Side-chain choices in a minibinder for holo-[acyl-carrier-protein] synthase

A tryptophan, the only one in holo-[acyl-carrier-protein] synthase from Chlamydia pneumoniae, marked the site we will look at. It belonged to a hydrophobic surface bordered by arginines and an acidic patch. All structures here were computed rather than measured, as was every verdict on whether an edit strengthened, weakened or maintained binding.

The target: MEIIHIGTDIIEISRIREAIATHGNRLLNRIFTEAEQKYCLEKTDPIPSFAGRFAGKEAVAKALGTGIGSVVAWKDIEVFKVSHGPEVLLPSHVYAKIGISKVILSISHCKEYATATAIALA

The starting 88-residue minibinder, our first baseline: SEERRREVDEIALDFIIMMKLAGDDKEFLQYVDNYADAISVDEMEYIVKKMEKAAKTEEEKRKLELSKKFLEAMKKGERKKFVDEVMQ

Computed backbone of the complex, before any changes:
């Protein structure tokens, strides 16, 4: 497989915290799947995990070459945790339309920031 | 239709969320541009009205003003030119 594109994103965790405080479940249901919400809400402080997934979705969309918008929406990109780190689930029509075989993702955060890097492979 | 109206209301919420989450004005504008082929001028005007009611901070108000300029560019058929100028 060849690397086709790379995408990265960084976000202030406080932006996520304030946005969730303001919009609550309306925001969560627009950006995150039910599975993502369940995973994040099991944490003592769920906000860093939400911020990581948001950055992950933005990074994936950039690696796809579309960004988040009318072609690829936030919930088209699902981030889930496995033993070796985060994995990405995309609808099959996105793979076919963009012409990629796989997307790999890495997420990290500190106290103030969450960041993610995604690589699209053909 | 009622289905389209609901879709446009959801896009408006997405824009309001991105006023808060986008790290700078260029990132925000790119987000708006990503939707533009899927919305009409009338729908963008409706979305801007929703954003105007939601904008609170100076940062959010700057993004709102950028959205108003984007709408004006859409009306004139100058969307690409406007985006290119801002992205310089």
């Amino acid at each position: 497989m060849e690397i086709i594109h790379i995408g990265t994103d960084i976000i202030e965790i406080s932006r996520i915290r304030e946005a969730i405080a303001t919009h609550g479940n309306r925001l969560l249901n627009r950006i995150f799947t039910e599975a993502e919400q369940k995973y994040c809400l099991e944490k003592t402080d769920p906000i860093p995990s939400f911020a990581g997934r948001f950055a992950g979705k933005e990074a994936v969309a950039k690696a796809l070459g579309t960004g988040i918008g009318s072609v690829v929406a936030w919930k088209d990109i699902e981030v889930f945790k496995v033993s070796h780190g985060p994995e990405v689930l995309l609808p099959s029509h996105v793979y076919a339309k963009i012409g990629i075989s796989k997307v790999i993702l890495s997420i990290s955060h500190c106290k103030e920031y969450a960041t993610a890097t995604a690589i699209a492979l053909a | 239709s009622e289905e389209r109206r609901r879709e446009v209301d959801e896009i408006a919420l997405d824009f309001i969320i991105m006023m808060k989450l986008a790290g700078d004005d260029k990132e925000f504008l790119q987000y708006v541009d990503n939707y533009a082929d899927a919305i009409s001028v009338d729908e963008m005007e409706y979305i801007v009205k929703k954003m105007e009611k939601a904008a609170k901070t100076e940062e959010e108000k700057r993004k709102l003003e950028l959205s108003k300029k984007f709408l004006e560019a859409m009306k004139k058929g100058e969307r690409k030119k406007f985006v290119d100028e801002v992205m310089q």

The binder's first helix lay along the target's Arg30, Phe54 and Trp74, while its second met the target's loop from Ile68 to Ser70.

1. Leu13Asp + Ala22Tyr + Glu27Arg left predicted affinity about the same. On the first helix, Asp13 traded packing for a salt bridge to the target's Arg26. Tyr22, in the following loop, reached the target's Phe54 and Glu58, and Arg27, on the second helix, turned repulsion from Glu58 into attraction. Appealing as these contacts looked, the baseline stayed.

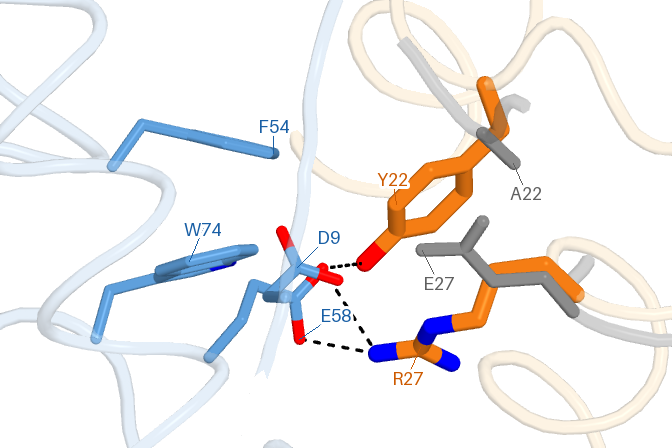
Ala22Tyr and Glu27Arg near the target's Phe54 and Glu58, with old side chains gray, new ones orange and target residues blue. The close-ups each come from a single predicted structure, whose polar contacts are dashed; the text goes by what most predictions agree on, which may be fewer bonds.

2. Leu21Ile was disfavored by the calculation and set aside. This first-helix position sat among the target's Ile11, Ile16, Ala19 and Phe54. Isoleucine kept those neighbors but no longer leaned on the target's Arg15, perhaps because it branches closer to the backbone.

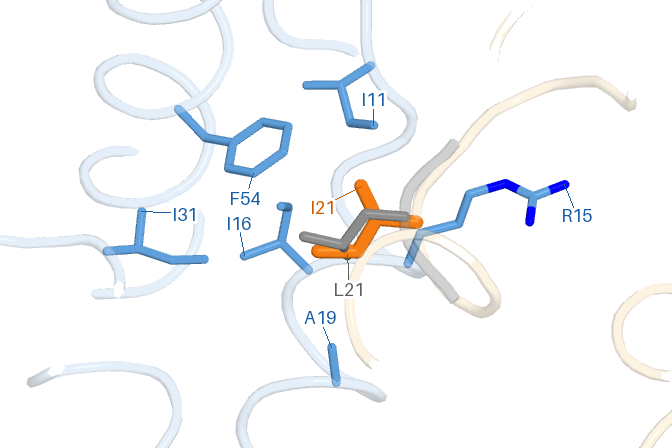
Leu21Ile among the target's Ile11, Arg15, Ile16, Ala19 and Phe54.

3. Lys20Asn came out level in the prediction and was not kept. Lysine had rested against the target's Ala19, Thr22 and His23, whereas asparagine hydrogen-bonded to His23, possibly an even trade. The backbone hydrogen bond to the target's Arg15 survived.

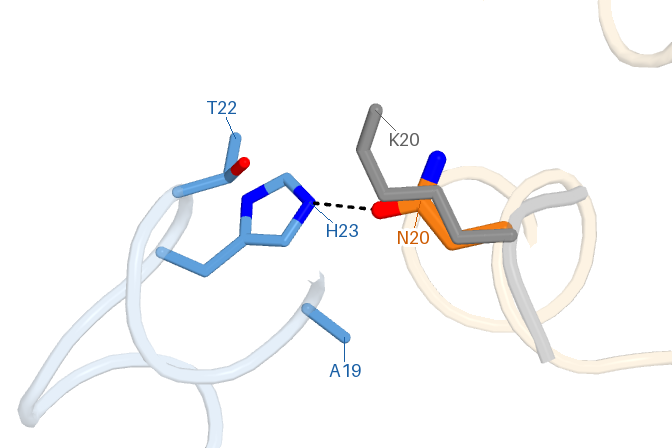
Lys20Asn beside the target's Ala19, Thr22 and His23.

4. Leu21Phe brought a large predicted loss and was dropped. The ring touched the same residues as leucine, but the binder's Met18 came away from the target's Phe54, and its Lys20 from the target's Ala19. The extra bulk probably disturbed the surrounding packing.

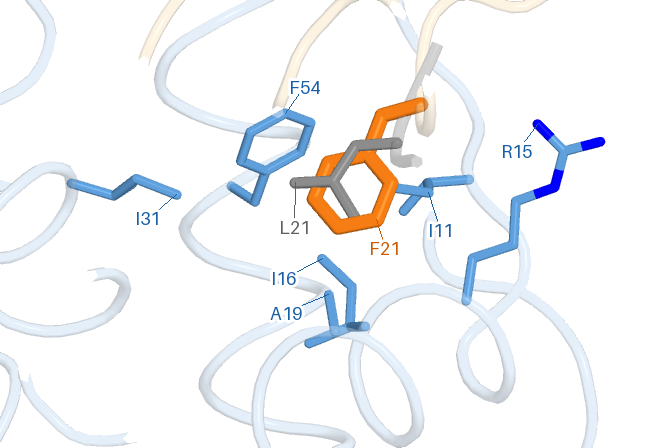
Leu21Phe with the target's Ile11, Ile16, Ala19 and Phe54.

5. With Leu13Asp alone, predicted affinity hardly moved, and the baseline stood. Leucine had lain against the target's Arg26 and Arg30, while aspartate paired with Arg26. Arginine offers both a hydrocarbon stem and a charged tip, which may be why either served.

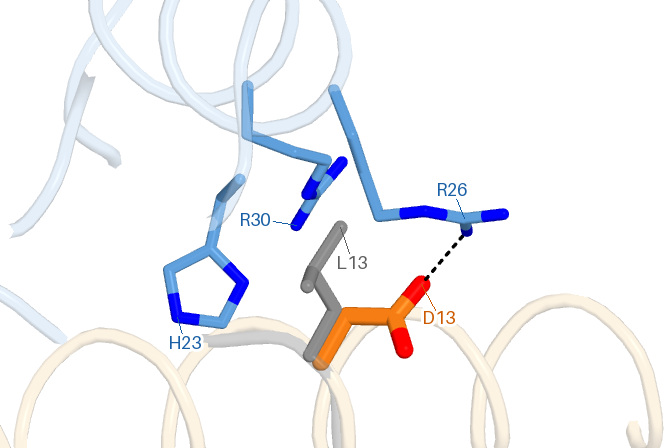
Leu13Asp beside the target's His23, Arg26 and Arg30.

6. Leu13Asp + Leu21Ile + Glu27Arg roughly tied in silico and was not retained. Asp13 again paired with the target's Arg26, and Ile21 again lost the target's Arg15. Arg27 bridged to the target's Asp9 and Glu58. The new charge pairs may have offset the isoleucine's cost.

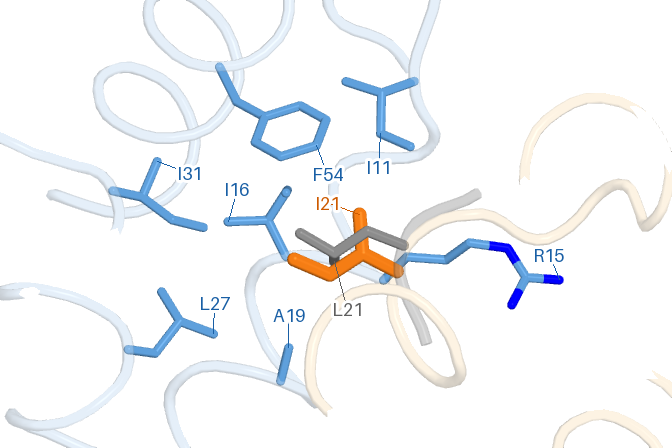
Leu21Ile amid the target's Ile11, Arg15, Ile16 and Phe54.

7. Asp14Leu was neutral in the calculation, so the baseline held. This first-helix position gave up its salt bridge to the target's Arg30 and nestled against that residue instead, still touching the target's Trp74. Nonpolar contact apparently made up for the lost charge pair.

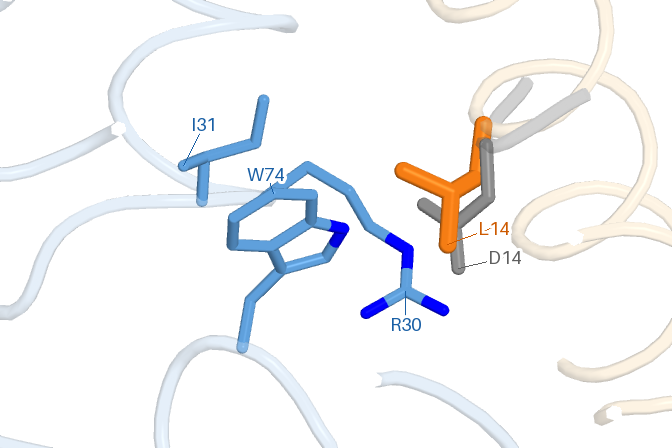
Asp14Leu near the target's Arg30, Ile31 and Trp74.

8. Leu13Asp + Asp14Leu + Glu27Arg produced no clear predicted change and was left behind. Asp13 paired with the target's Arg26 and Arg30, taking over the bridge Asp14 had made, and Arg27 engaged the acidic patch. Leu14, however, missed the target's Trp74.

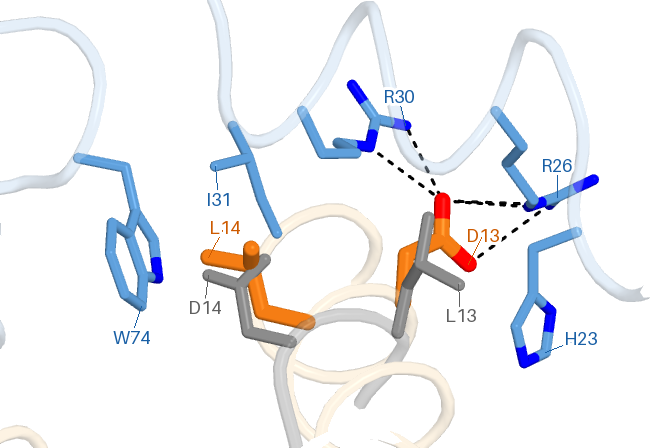
Leu13Asp and Asp14Leu with the target's Arg26, Arg30 and Trp74.

9. Asp14Leu + Ala22Tyr + Glu27Arg outperformed the baseline in silico and replaced it. Leu14 lay against the target's Trp74 without the old salt bridge. Where alanine had made almost no contact, Tyr22 covered the target's Phe54 and hydrogen-bonded to its Glu58, which also paired with the binder's Arg27. Notice that each edit had appeared in a level candidate, so the credit belonged to the combination.

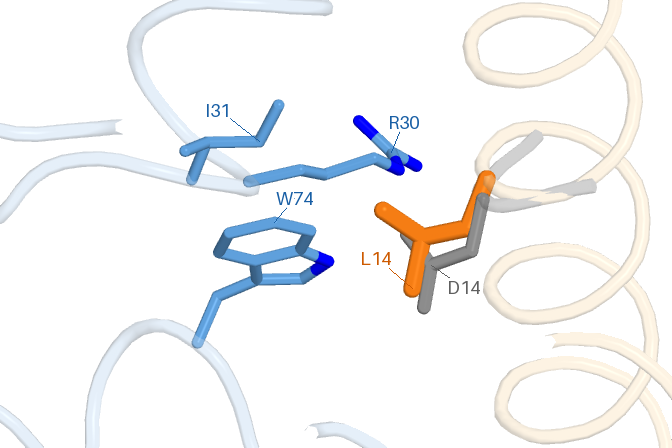
Asp14Leu alongside the target's Arg30, Ile31 and Trp74.

10. Ile17Tyr + Leu21Phe + Arg27Tyr came out far behind that new baseline in the prediction. Tyr17 kept isoleucine's contacts with the target's His23 and Leu27, Phe21 reached further to the target's Leu27 and Ile31, and Tyr27 forfeited the bridge to the target's Glu58. Phenylalanine, costly on its own earlier, was a likely contributor. None was kept.

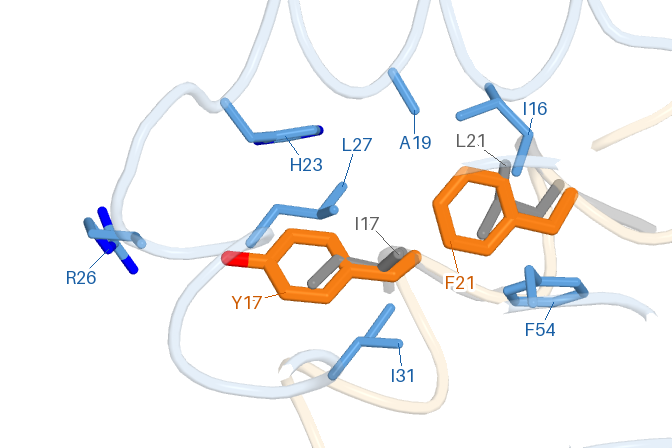
Leu21Phe and Ile17Tyr near the target's His23, Leu27, Ile31 and Phe54.

11. For Ile17His, predicted affinity was essentially unchanged, and isoleucine stayed. Histidine preserved the packing against the target's His23 and Leu27 and added hydrogen bonds to its His23 and Arg30. Those may only have repaid the cost of taking a polar ring out of water.

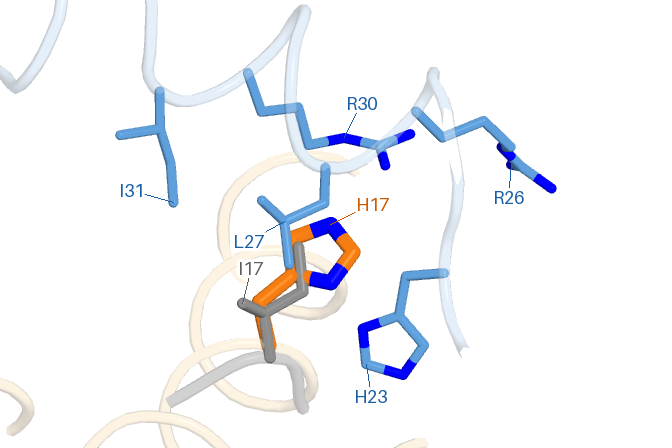
Ile17His beside the target's His23, Leu27 and Arg30.

12. Glu10Asp gave a slight predicted gain and entered the baseline. By this stage the first-helix glutamate merely touched the target's Arg30, whereas aspartate formed a salt bridge, perhaps because the shorter chain placed its charge better. The binder's Arg27 also picked up the target's Asp9.

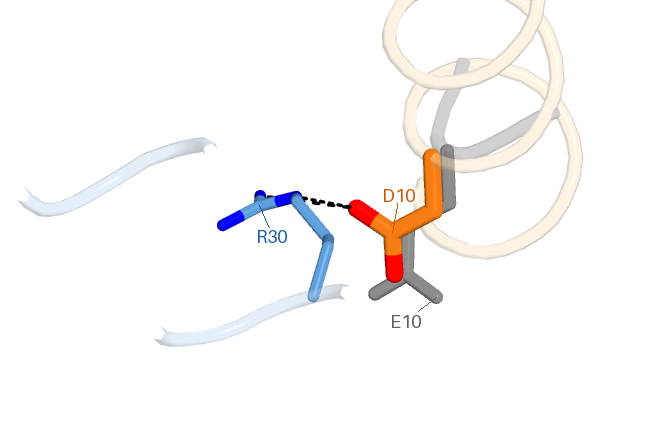
Glu10Asp next to the target's Arg30.

13. Asp10Trp + Arg27Glu + Glu59Gln was strongly disfavored by the calculation and discarded. Trp10 replaced the bridge to the target's Arg30 with packing, and Gln59, on the fourth helix, lost the bridge to the target's Arg15. Glu27 paired with the target's Lys62 but faced its acidic Asp9 and Glu58. Poorer charge matching was the likely cause, though no edit was isolated.

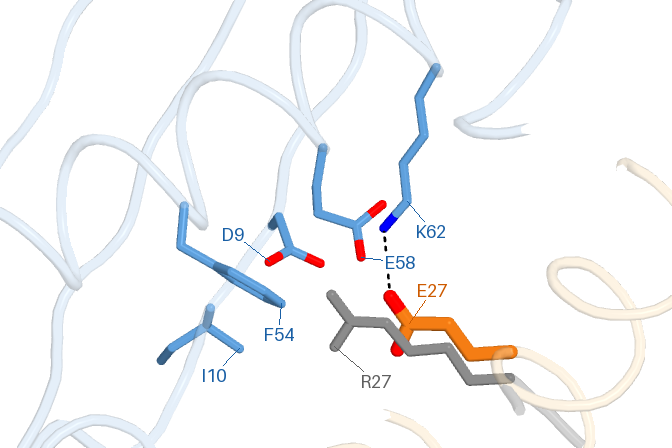
Arg27Glu among the target's Asp9, Glu58 and Lys62.

14. Leu13Asp + Leu21Ile + Gln88Arg came out slightly ahead in the prediction and became the baseline. Asp13 converted packing into salt bridges with the target's Arg26 and Arg30, and Ile21 exchanged the target's Arg15 for its Ile11. The binder's last residue had no lasting contact before or after. Recall that Leu21Ile alone had been a predicted loss; the contacts did not settle what tipped the balance here.

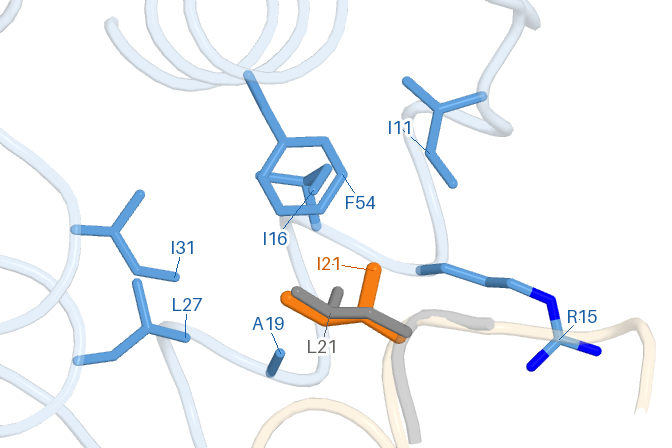
Leu21Ile surrounded by the target's Ile11, Arg15, Ile16 and Phe54.

15. Asp10Glu + Lys20Pro + Arg27Lys performed about like the baseline in silico and was not adopted. Glu10 lost the bridge to the target's Arg30, Pro20 kept only the backbone bond to the target's Arg15, and Lys27 held the target's Asp9 but released its Glu58. Why these losses cost so little was unclear.

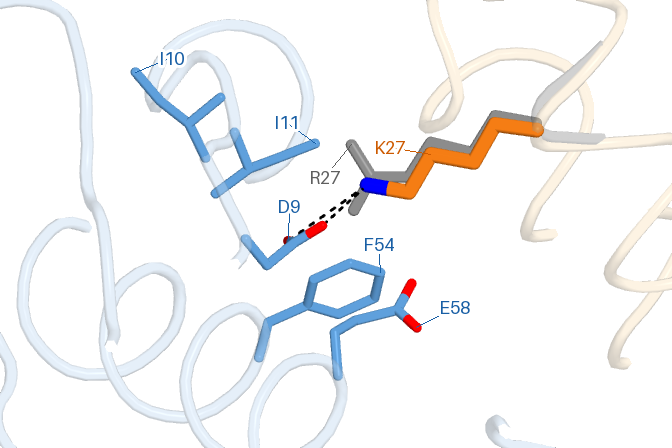
Arg27Lys near the target's Asp9, Ile10 and Glu58.

16. With Met18Arg, predicted affinity was far lower, and the edit was rejected. Methionine had been tucked against the target's Ile31, Phe54 and Trp74. Arginine went instead to the target's Glu58 and Ile68, the binder shifted, and its Asp10 and Asp13 lost salt bridges. The hydrophobic center probably could not accommodate a charge.

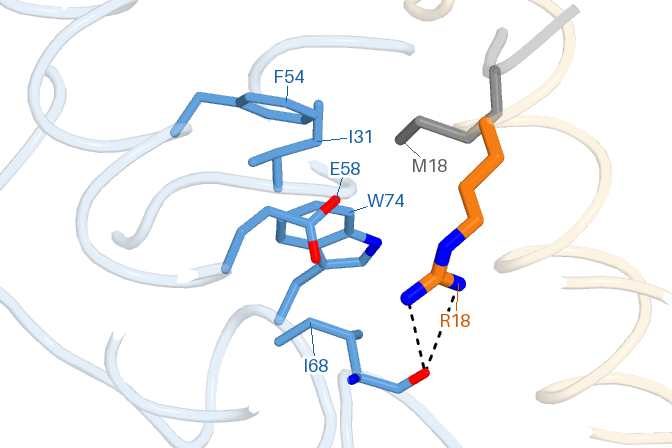
Met18Arg with the target's Ile31, Phe54, Glu58, Ile68 and Trp74.

The best design overall was candidate 14, with predicted affinity far higher than the start's and a confidently modelled interface. It carried Glu10Asp + Leu13Asp + Asp14Leu + Leu21Ile + Ala22Tyr + Glu27Arg + Gln88Arg.

Its sequence: SEERRREVDDIADLFIIMMKIYGDDKRFLQYVDNYADAISVDEMEYIVKKMEKAAKTEEEKRKLELSKKFLEAMKKGERKKFVDEVMR

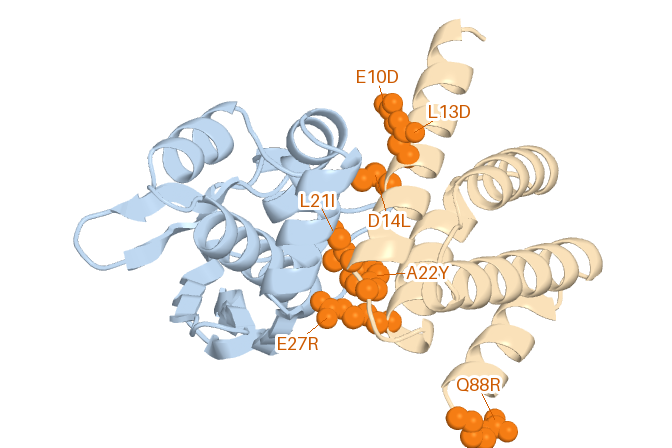
The whole final complex, with the target pale blue, the binder pale orange and side chains that differ from the start as orange spheres.

So what did this target want? At the center, the predictions favored nonpolar side chains of moderate size: the binder's Leu14, Met18 and Ile21 across the target's Trp74, Phe54 and Ile16, with the choice of leucine or isoleucine at position 21 depending on context. The binder's unedited Tyr31, Asn34 and Tyr35 held the target's loop.

At the edges, they favored complementary polar groups, mostly in combination: aspartates at binder positions 10 and 13 facing the target's Arg30 and Arg26, tyrosine at 22 reaching its Phe54 and Glu58, and a positive residue at 27 facing its acidic patch. Binder positions 17 and 20 tolerated some variety. The predictions argued against phenylalanine at 21, arginine at 18, and stripping the charge pairs at 10, 27 and 59 together.